The target was a carboxypeptidase regulatory-like domain-containing protein from Alphaproteobacteria.

Target sequence: MMPSRARSTAAIGLLLLSAATPALAQNNPIPNIDILLQKPPGGSALVVGETGRDGWFRDPIPVEAGEYQVAAACPPRRQCPAFRMAEVLVNGRVIGPDARGRFVFLVGSGIGQVRLEARVLSQPVSIPR

Starting minibinder sequence: MKIDLNGFLPSKAKNIETGEEVTVFINQPGEDEFVIYVEIKDEETGEPIGYKVVFADKVENNIVTFTFDGKKYEVDLLQQ

The predicted pose of the binder on its target:
Amino acid sequence: MMPSRARSTAAIGLLLLSAATPALAQNNPIPNIDILLQKPPGGSALVVGETGRDGWFRDPIPVEAGEYQVAAACPPRRQCPAFRMAEVLVNGRVIGPDARGRFVFLVGSGIGQVRLEARVLSQPVSIPR
Amino acid sequence: MKIDLNGFLPSKAKNIETGEEVTVFINQPGEDEFVIYVEIKDEETGEPIGYKVVFADKVENNIVTFTFDGKKYEVDLLQQ
Repeated sequence: MMPSRARSTAAIGLLLLSAATPALAQNNPIPNIDILLQKPPGGSALVVGETGRDGWFRDPIPVEAGEYQVAAACPPRRQCPAFRMAEVLVNGRVIGPDARGRFVFLVGSGIGQVRLEARVLSQPVSIPR
Repeated sequence: MKIDLNGFLPSKAKNIETGEEVTVFINQPGEDEFVIYVEIKDEETGEPIGYKVVFADKVENNIVTFTFDGKKYEVDLLQQ
């Protein structure tokens, strides 16, 4: 009993050593959400990967100069809980959403890749019946 | 009938020139942002073999427009 509780990935040391169960938290990491990258214009997007168990996608991504948009989407045929893109970092710099809620970043010339980090968390909203 | 905007249930999109239908799964990650997974079928068997992903070109009057394979498609968010 105690050993299994102690091995819980609830990150006991990081989460205030709270006895509260993860079910009481509103912002749970959501795994297996697609992370998309699009270089406007054109409409086409690339699935660069999916979030892991901790809700993060982290990987170097090849890029050219230009403006890019990052989004998260539920893969086809999967029931996803309500979720939101909680954090986006490009080369360690936080990218906040713009006025329309989009995560956009600019790549200068001579940059061949960026490290993209994106985190998806559950969203505490009422679910339609 | 409203379209599923969480990607779980398929919807039909229609080519605006020919009326040809394709199966899609639609996500709405933002208020004016739509992501469309277009189902790709094997030409010989007709079986689904994968998806291509596009962002919508525009959304007006509950009509989402997107471009796939050089063709323009529409989805009416108020119909299936």

All structures and binding outcomes described here were computed rather than measured.

## Trial 1: E39Q

E39, on the binder's third strand, formed a salt bridge with target R77. With E39Q, predicted affinity decreased relative to the template, meaning the best design so far, here the starting sequence. The glutamine only grazed R77. Glutamine is about the size of glutamate but neutral, so the missing charge was the likely cause.

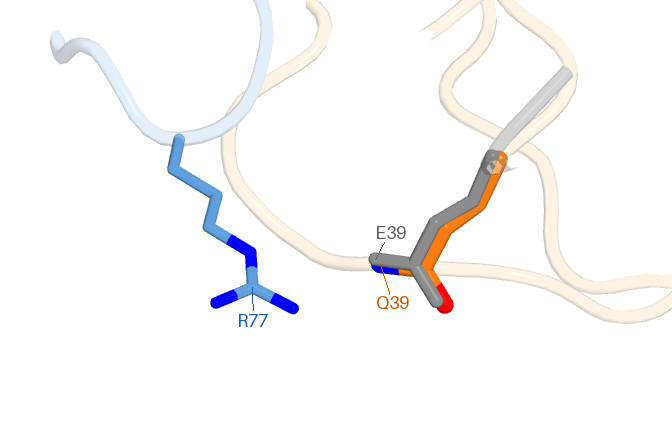
E39Q beside target R77, with the old side chain in gray, the new one in orange and the target in blue. In every panel, a dashed line is a polar contact in that particular model; the discussion ignores those that don't recur across predictions.

## Trial 2: F55L

F55, on the binder's fourth strand, lay against target L36, Q38, A45, Q69 and A71, and shared a backbone hydrogen bond with target G43. F55L was predicted to be detrimental to binding. Leucine kept only the contact with Q38, suggesting that it could not cover the patch spanned by the aromatic ring. F55 stayed.

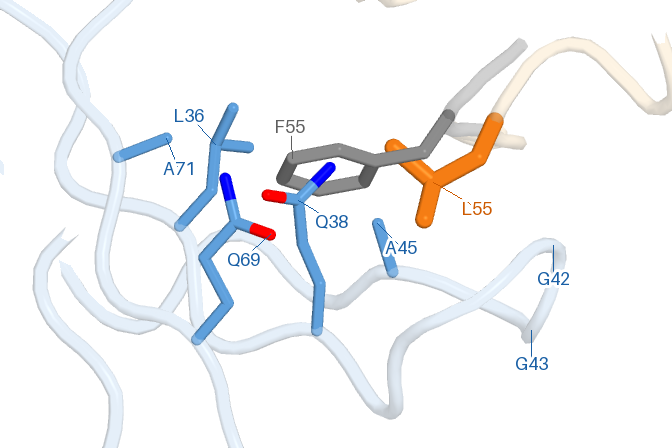
F55L with target L36, Q38, G42, G43, A45, Q69 and A71.

## Trial 3: T45G

T45 sat in a binder loop and had no stable contact with the target. Introducing T45G had essentially no effect on modelled binding, and the template was unchanged. Glycine did not engage the target either, so this side chain probably contributed little.

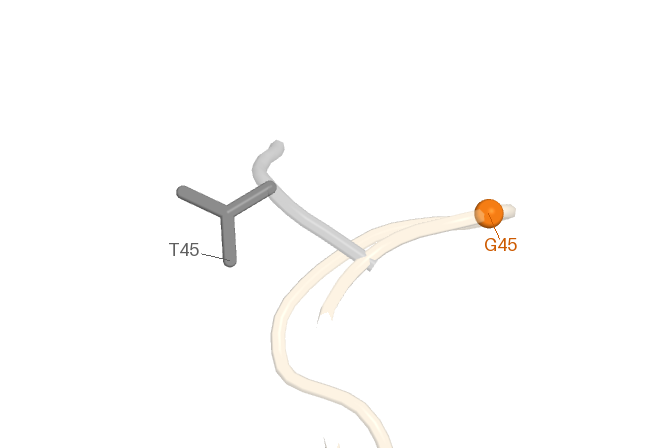
T45G, with the old binder laid onto the new pose and no target residue near enough to draw.

## Trial 4: F8E

Binder loop residue F8 rested against target R77, R78 and Q79. Benchmarked against the template, the F8E variant ranked higher for predicted binding and became the new template.

The glutamate stayed against R78 and Q79, and its backbone formed a hydrogen bond with that of R77. An acid beside arginines might suggest charge pairing, but no salt bridge appeared. The gain may instead have come from removing a bulky hydrophobic ring from a very polar stretch of the target.

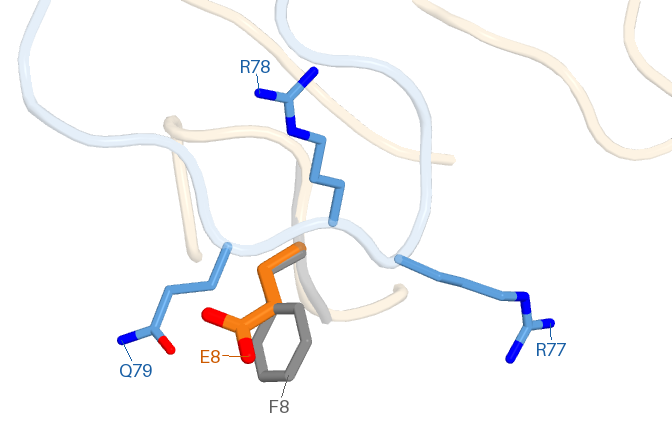
F8E alongside target R77, R78 and Q79.

## Trial 5: G30L

G30, in a binder loop, made no lasting contact with the target. Added to the F8E template, G30L was predicted to tighten binding, and it was carried forward too.

The leucine settled against target G101 and R102, while binder E33 lost its contact with R102. Leucine can lie along a glycine backbone and the aliphatic part of an arginine, so it probably helped by burying more of this target loop.

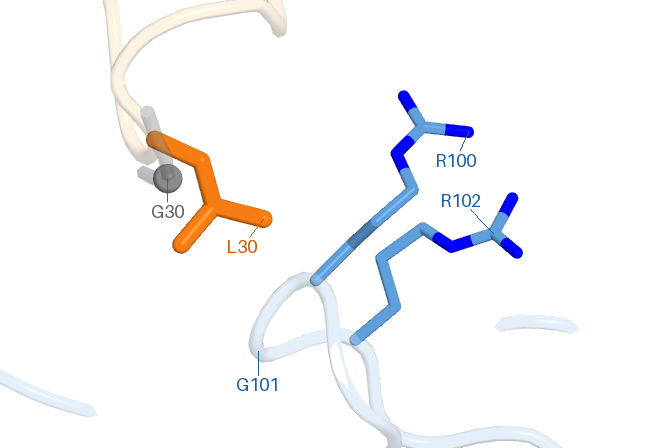
G30L near target R100, G101 and R102.

## Trial 6: Y37E

Y37, on the binder's third strand, hydrogen-bonded to target D34 and touched target A73 and P76. With Y37E, computed affinity fell below that of the F8E/G30L template.

The glutamate touched target P75 and P76 but brought its negative charge close to D34. Binder Y51 picked up a hydrogen bond to D34, which apparently did not make up for trading the original bond for a likely repulsion.

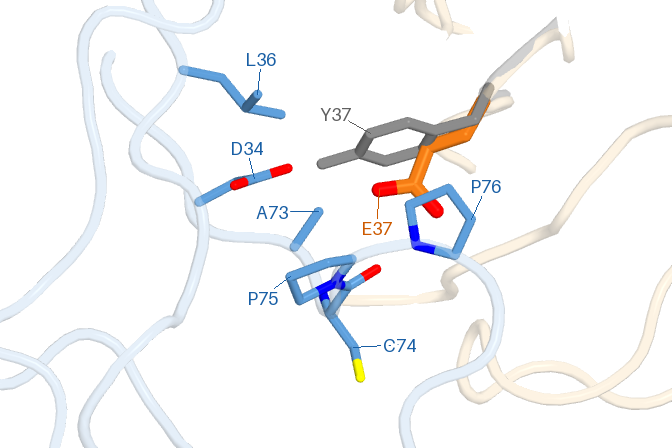
Y37E among target D34, L36, A73, C74, P75 and P76.

## Trial 7: V59Y

V59, on the binder's fifth strand, had no persistent target contact. V59Y was predicted to be roughly neutral for binding and was not kept. The larger tyrosine also found no partner, as would be expected of a position outside the interface.

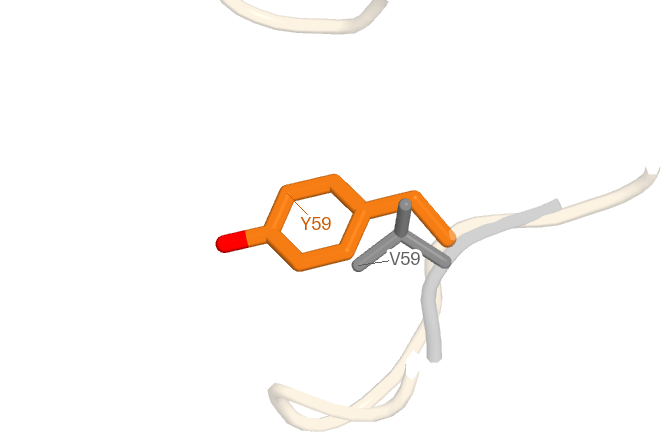
V59Y, with no target residue close enough to show.

## Trial 8: G7W

Binder loop residue G7 shared a backbone hydrogen bond with target R77. When introduced into the template, G7W impaired modelled binding.

Tryptophan reached target C74, but neither it nor binder E8 kept a backbone bond to R77. Glycine allows close approaches and backbone angles that other residues disfavor, so the large ring probably disturbed the fit of the loop.

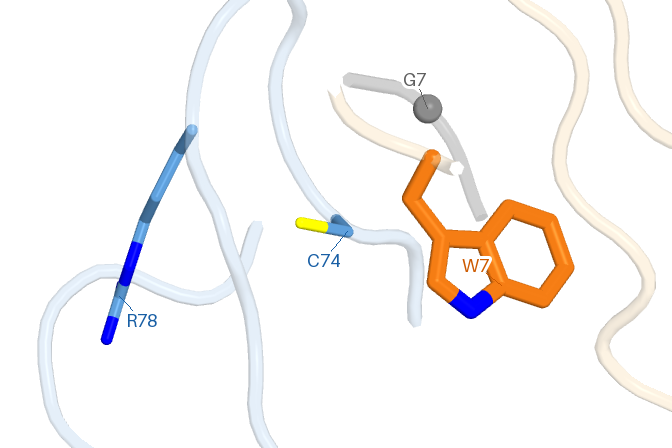
G7W with target C74 and R78.

## Trial 9: F55R

In the current template, binder F55 contacted target Q38, A45, Q69 and A71 and retained its backbone bond to target G43. The F55R variant ranked far below the template for predicted binding.

Arginine only brushed target Q38, K39, P40, G42, G43 and Q69. Nearby, binder V53 lost contact with target L36, and binder V54 with G43. A flexible, charged side chain appeared unable to fill the ring's place, loosening the neighboring part of the strand as well.

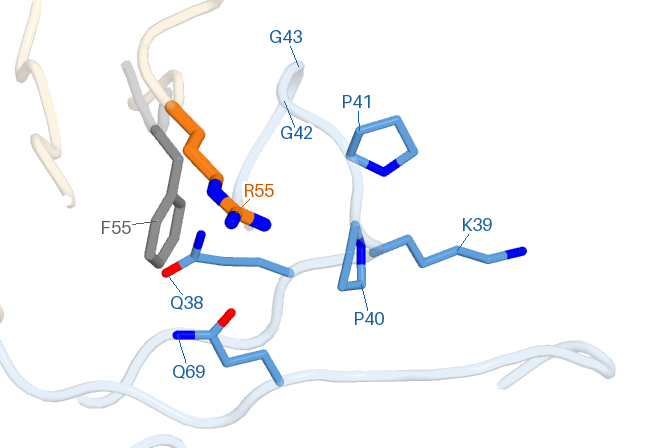
F55R with target Q38, K39, P40, P41, G42, G43 and Q69.

## Trial 10: E33K

Binder loop residue E33 hydrogen-bonded to target Q69. Taken alone, E33K was expected to bind much less tightly than the template.

Lysine also hydrogen-bonded to Q69, so the contacts did not explain the drop. One possibility is that a positive charge was poorly tolerated near target R102.

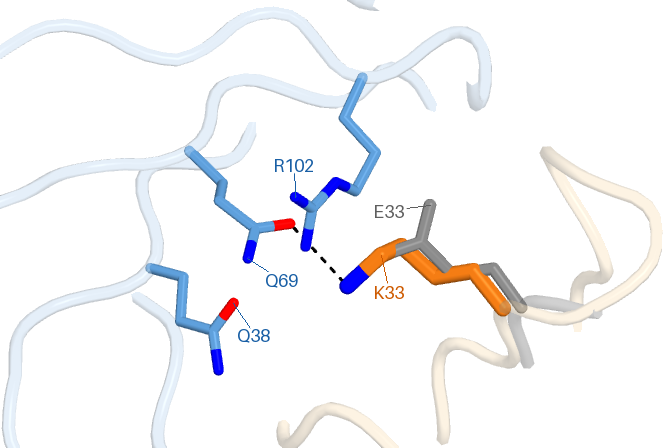
E33K near target Q38, Q69 and R102.

## Trial 11: N27L

N27, on the binder's second strand, touched target A73 and C74 and hydrogen-bonded to the C74 backbone. With N27L, predicted affinity dropped sharply relative to the template.

Leucine still touched both residues but lacked the hydrogen bond, and binder E8 lost its backbone bond to target R77. Leucine resembles asparagine in shape, which pointed to the amide as the important feature: a target backbone group covered by a binder generally needs a polar partner.

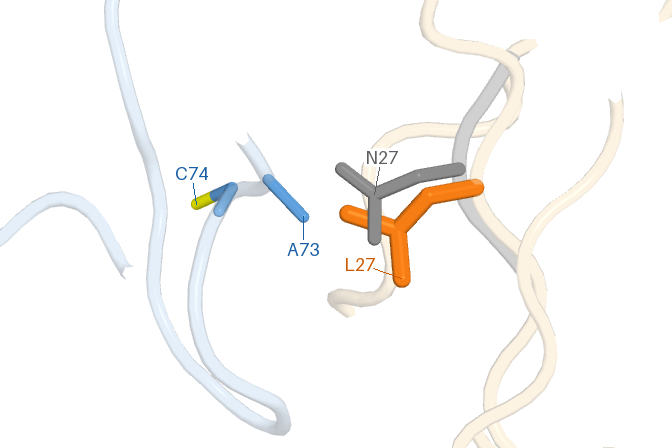
N27L beside target A73 and C74.

## Trial 12: Y37W

Binder Y37 offered its hydroxyl to target D34 while resting against target A73 and P76. Applied to the template, Y37W was predicted to weaken binding.

Tryptophan contacted target D34, L36, V47, A73 and P76 and hydrogen-bonded to the backbone of target C74. Binder Y51 gained a hydrogen bond to target R77, while binder E8 lost its own. Like glutamate at this position, tryptophan made no hydrogen bond to D34, suggesting that this pairing was worth more than a wider footprint.

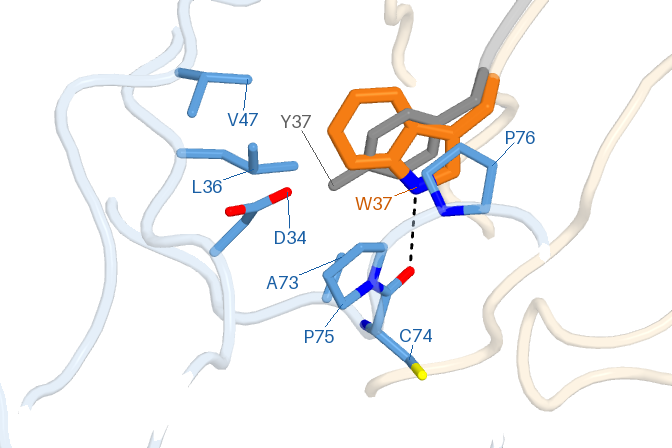
Y37W among target D34, L36, V47, A73, C74, P75 and P76.

## Trial 13: N27I

Binder N27 lay against target A73 and C74, its amide bonded to the C74 backbone. Introducing N27I severely impaired computed binding.

Isoleucine touched only A73. Binder V54 gained contact with target S44, and the backbone bond between binder E8 and target R77 disappeared. Both leucine and isoleucine had now proved costly here, strengthening the inference that the hydrogen bond to C74 mattered.

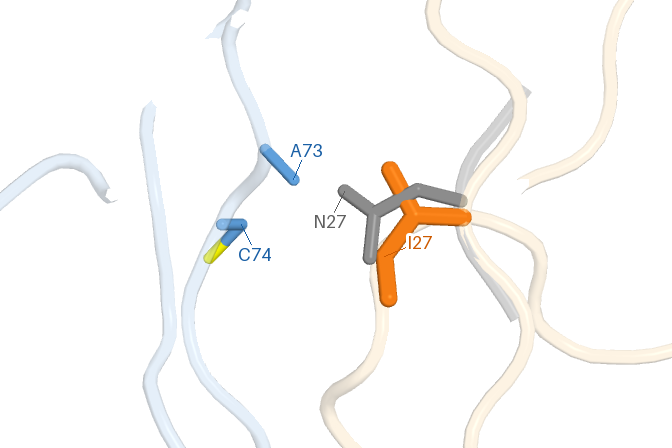
N27I beside target A73 and C74.

## Trial 14: V35W

V35, on the binder's third strand, made a hydrophobic contact with target L36. Compared with the template, the V35W variant ranked far lower for predicted binding.

Tryptophan kept L36 and also reached target A71, so the contacts alone did not account for the result. The indole may have been too bulky for a space that suited valine.

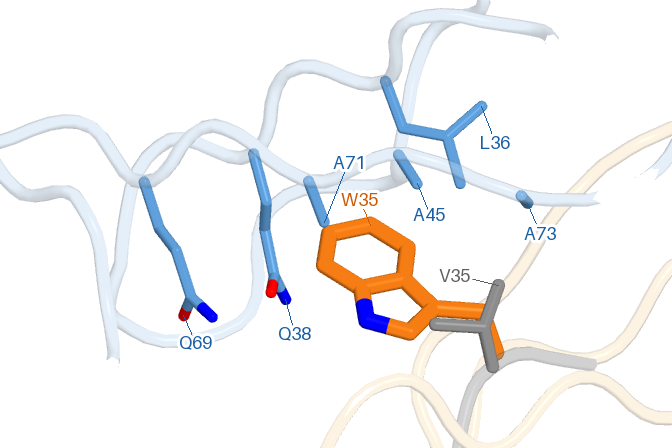
V35W with target L36, Q38, A45, Q69, A71 and A73.

## Trial 15: F55V

Binder F55 spanned target Q38, A45, Q69 and A71, with its backbone bonded to target G43. On its own, F55V was expected to bind less tightly than the template.

Valine preserved the backbone bond but otherwise touched only Q38. Binder E33 gained a hydrogen bond to Q38, while binder V53 and V54 lost their respective contacts with target L36 and G43. Together with the leucine and arginine variants, this suggested that the backbone bond was not enough without the ring's broad coverage.

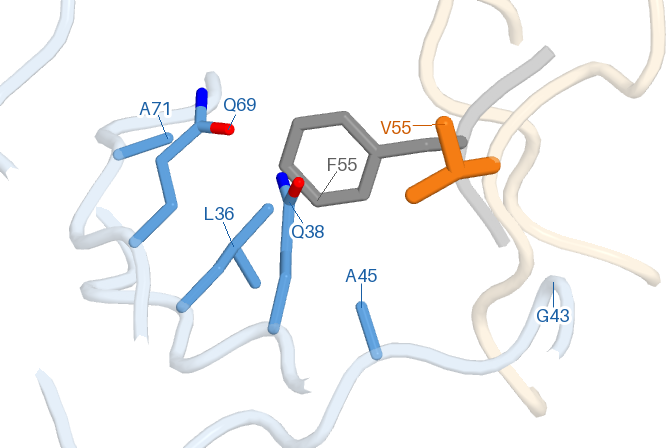
F55V with target L36, Q38, G43, A45, Q69 and A71.

## Trial 16: V54S

V54, on the binder's fourth strand, leaned against target G43. With V54S, modelled affinity roughly matched that of the template, which was retained. Serine hydrogen-bonded to the G43 backbone, apparently an even exchange for valine's nonpolar contact.

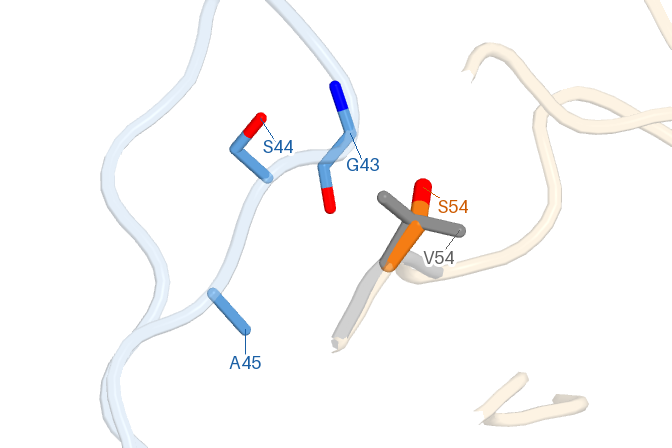
V54S alongside target G43, S44 and A45.

## Trial 17: F25M

F25, on the binder's second strand, rested against target P76 and R77. F25M was predicted to be strongly detrimental to binding.

Methionine kept only P76. Binder Y51 gained a hydrogen bond to R77, but binder E8 lost its backbone bond there, and binder F55 lost contact with target A71. Flat aromatic rings fit well against proline and arginine, and a flexible chain probably supported this target loop less well.

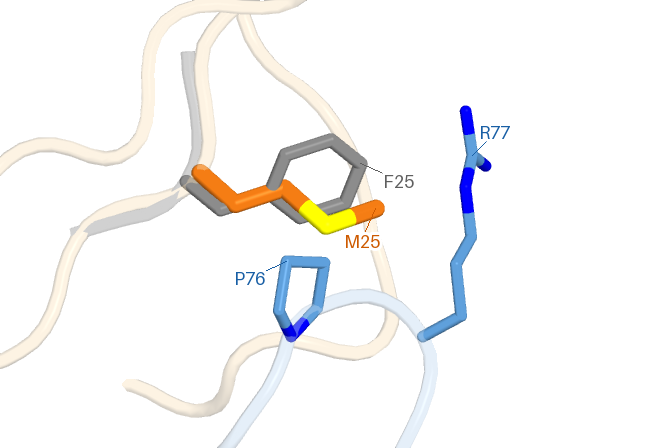
F25M beside target P76 and R77.

## Trial 18: E8A

Binder E8 touched target R78 and Q79 and shared a backbone hydrogen bond with target R77. Introducing E8A left predicted binding about the same, so the template kept E8.

Alanine contacted R77, R78 and Q79, although neither it nor binder G7 retained a backbone bond to R77. Those bonds and the negative charge therefore seemed dispensable, and the earlier gain from F8E more likely reflected the removal of phenylalanine.

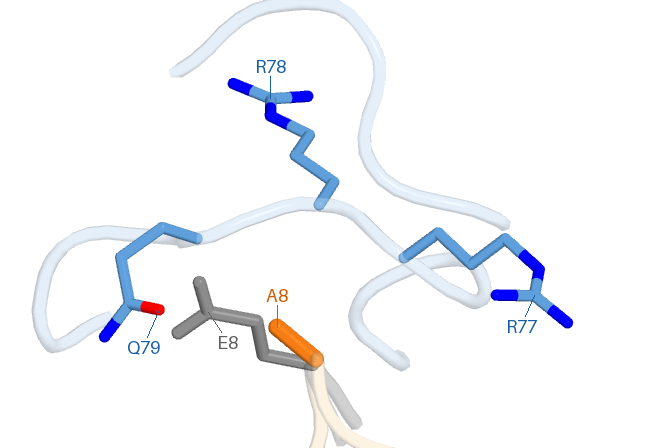
E8A alongside target R77, R78 and Q79.

## The final design

The best design overall carried F8E/G30L. It ranked far above the starting minibinder for predicted binding, and its interface was modelled with confidence. It also showed a salt bridge between binder D32 and target R100, which was absent at the start and was not tested directly.

Final sequence: MKIDLNGELPSKAKNIETGEEVTVFINQPLEDEFVIYVEIKDEETGEPIGYKVVFADKVENNIVTFTFDGKKYEVDLLQQ

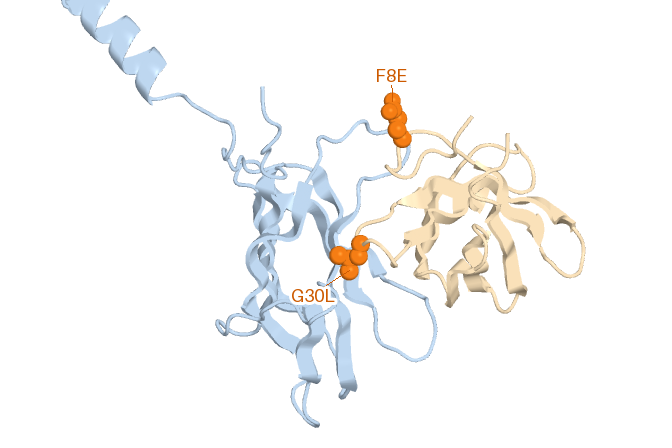
The final complex, with the target in pale blue, the binder in pale orange and the side chains changed by F8E/G30L as orange spheres.

## What the predictions favored

Much of the interface rested on the binder's second, third and fourth strands. The predictions favored phenylalanine at binder position 25, against target P76 and R77, and at position 55, across target Q38, A45, Q69 and A71. A compact hydrophobic residue at position 35 suited target L36. They also favored specific polar partners: the N27 amide for the target C74 backbone, the Y37 hydroxyl for target D34, the E39 charge for target R77, and glutamate over lysine at position 33, by target Q69.

The gains came in the binder's loops, from leucine at position 30 against target G101 and R102, and from replacing the ring at position 8, where glutamate and alanine served about equally. Binder positions 45, 54 and 59 tolerated the mutations tried.

The predictions argued most strongly against a positive charge at binder position 33 or 55, an aliphatic replacement for N27, tryptophan at 35 and loss of the ring at 25. They also disfavored bulk in place of G7, smaller aliphatic residues at 55, a neutral amide at 39, and giving up the hydrogen bond from Y37 to target D34, even in return for broader contact.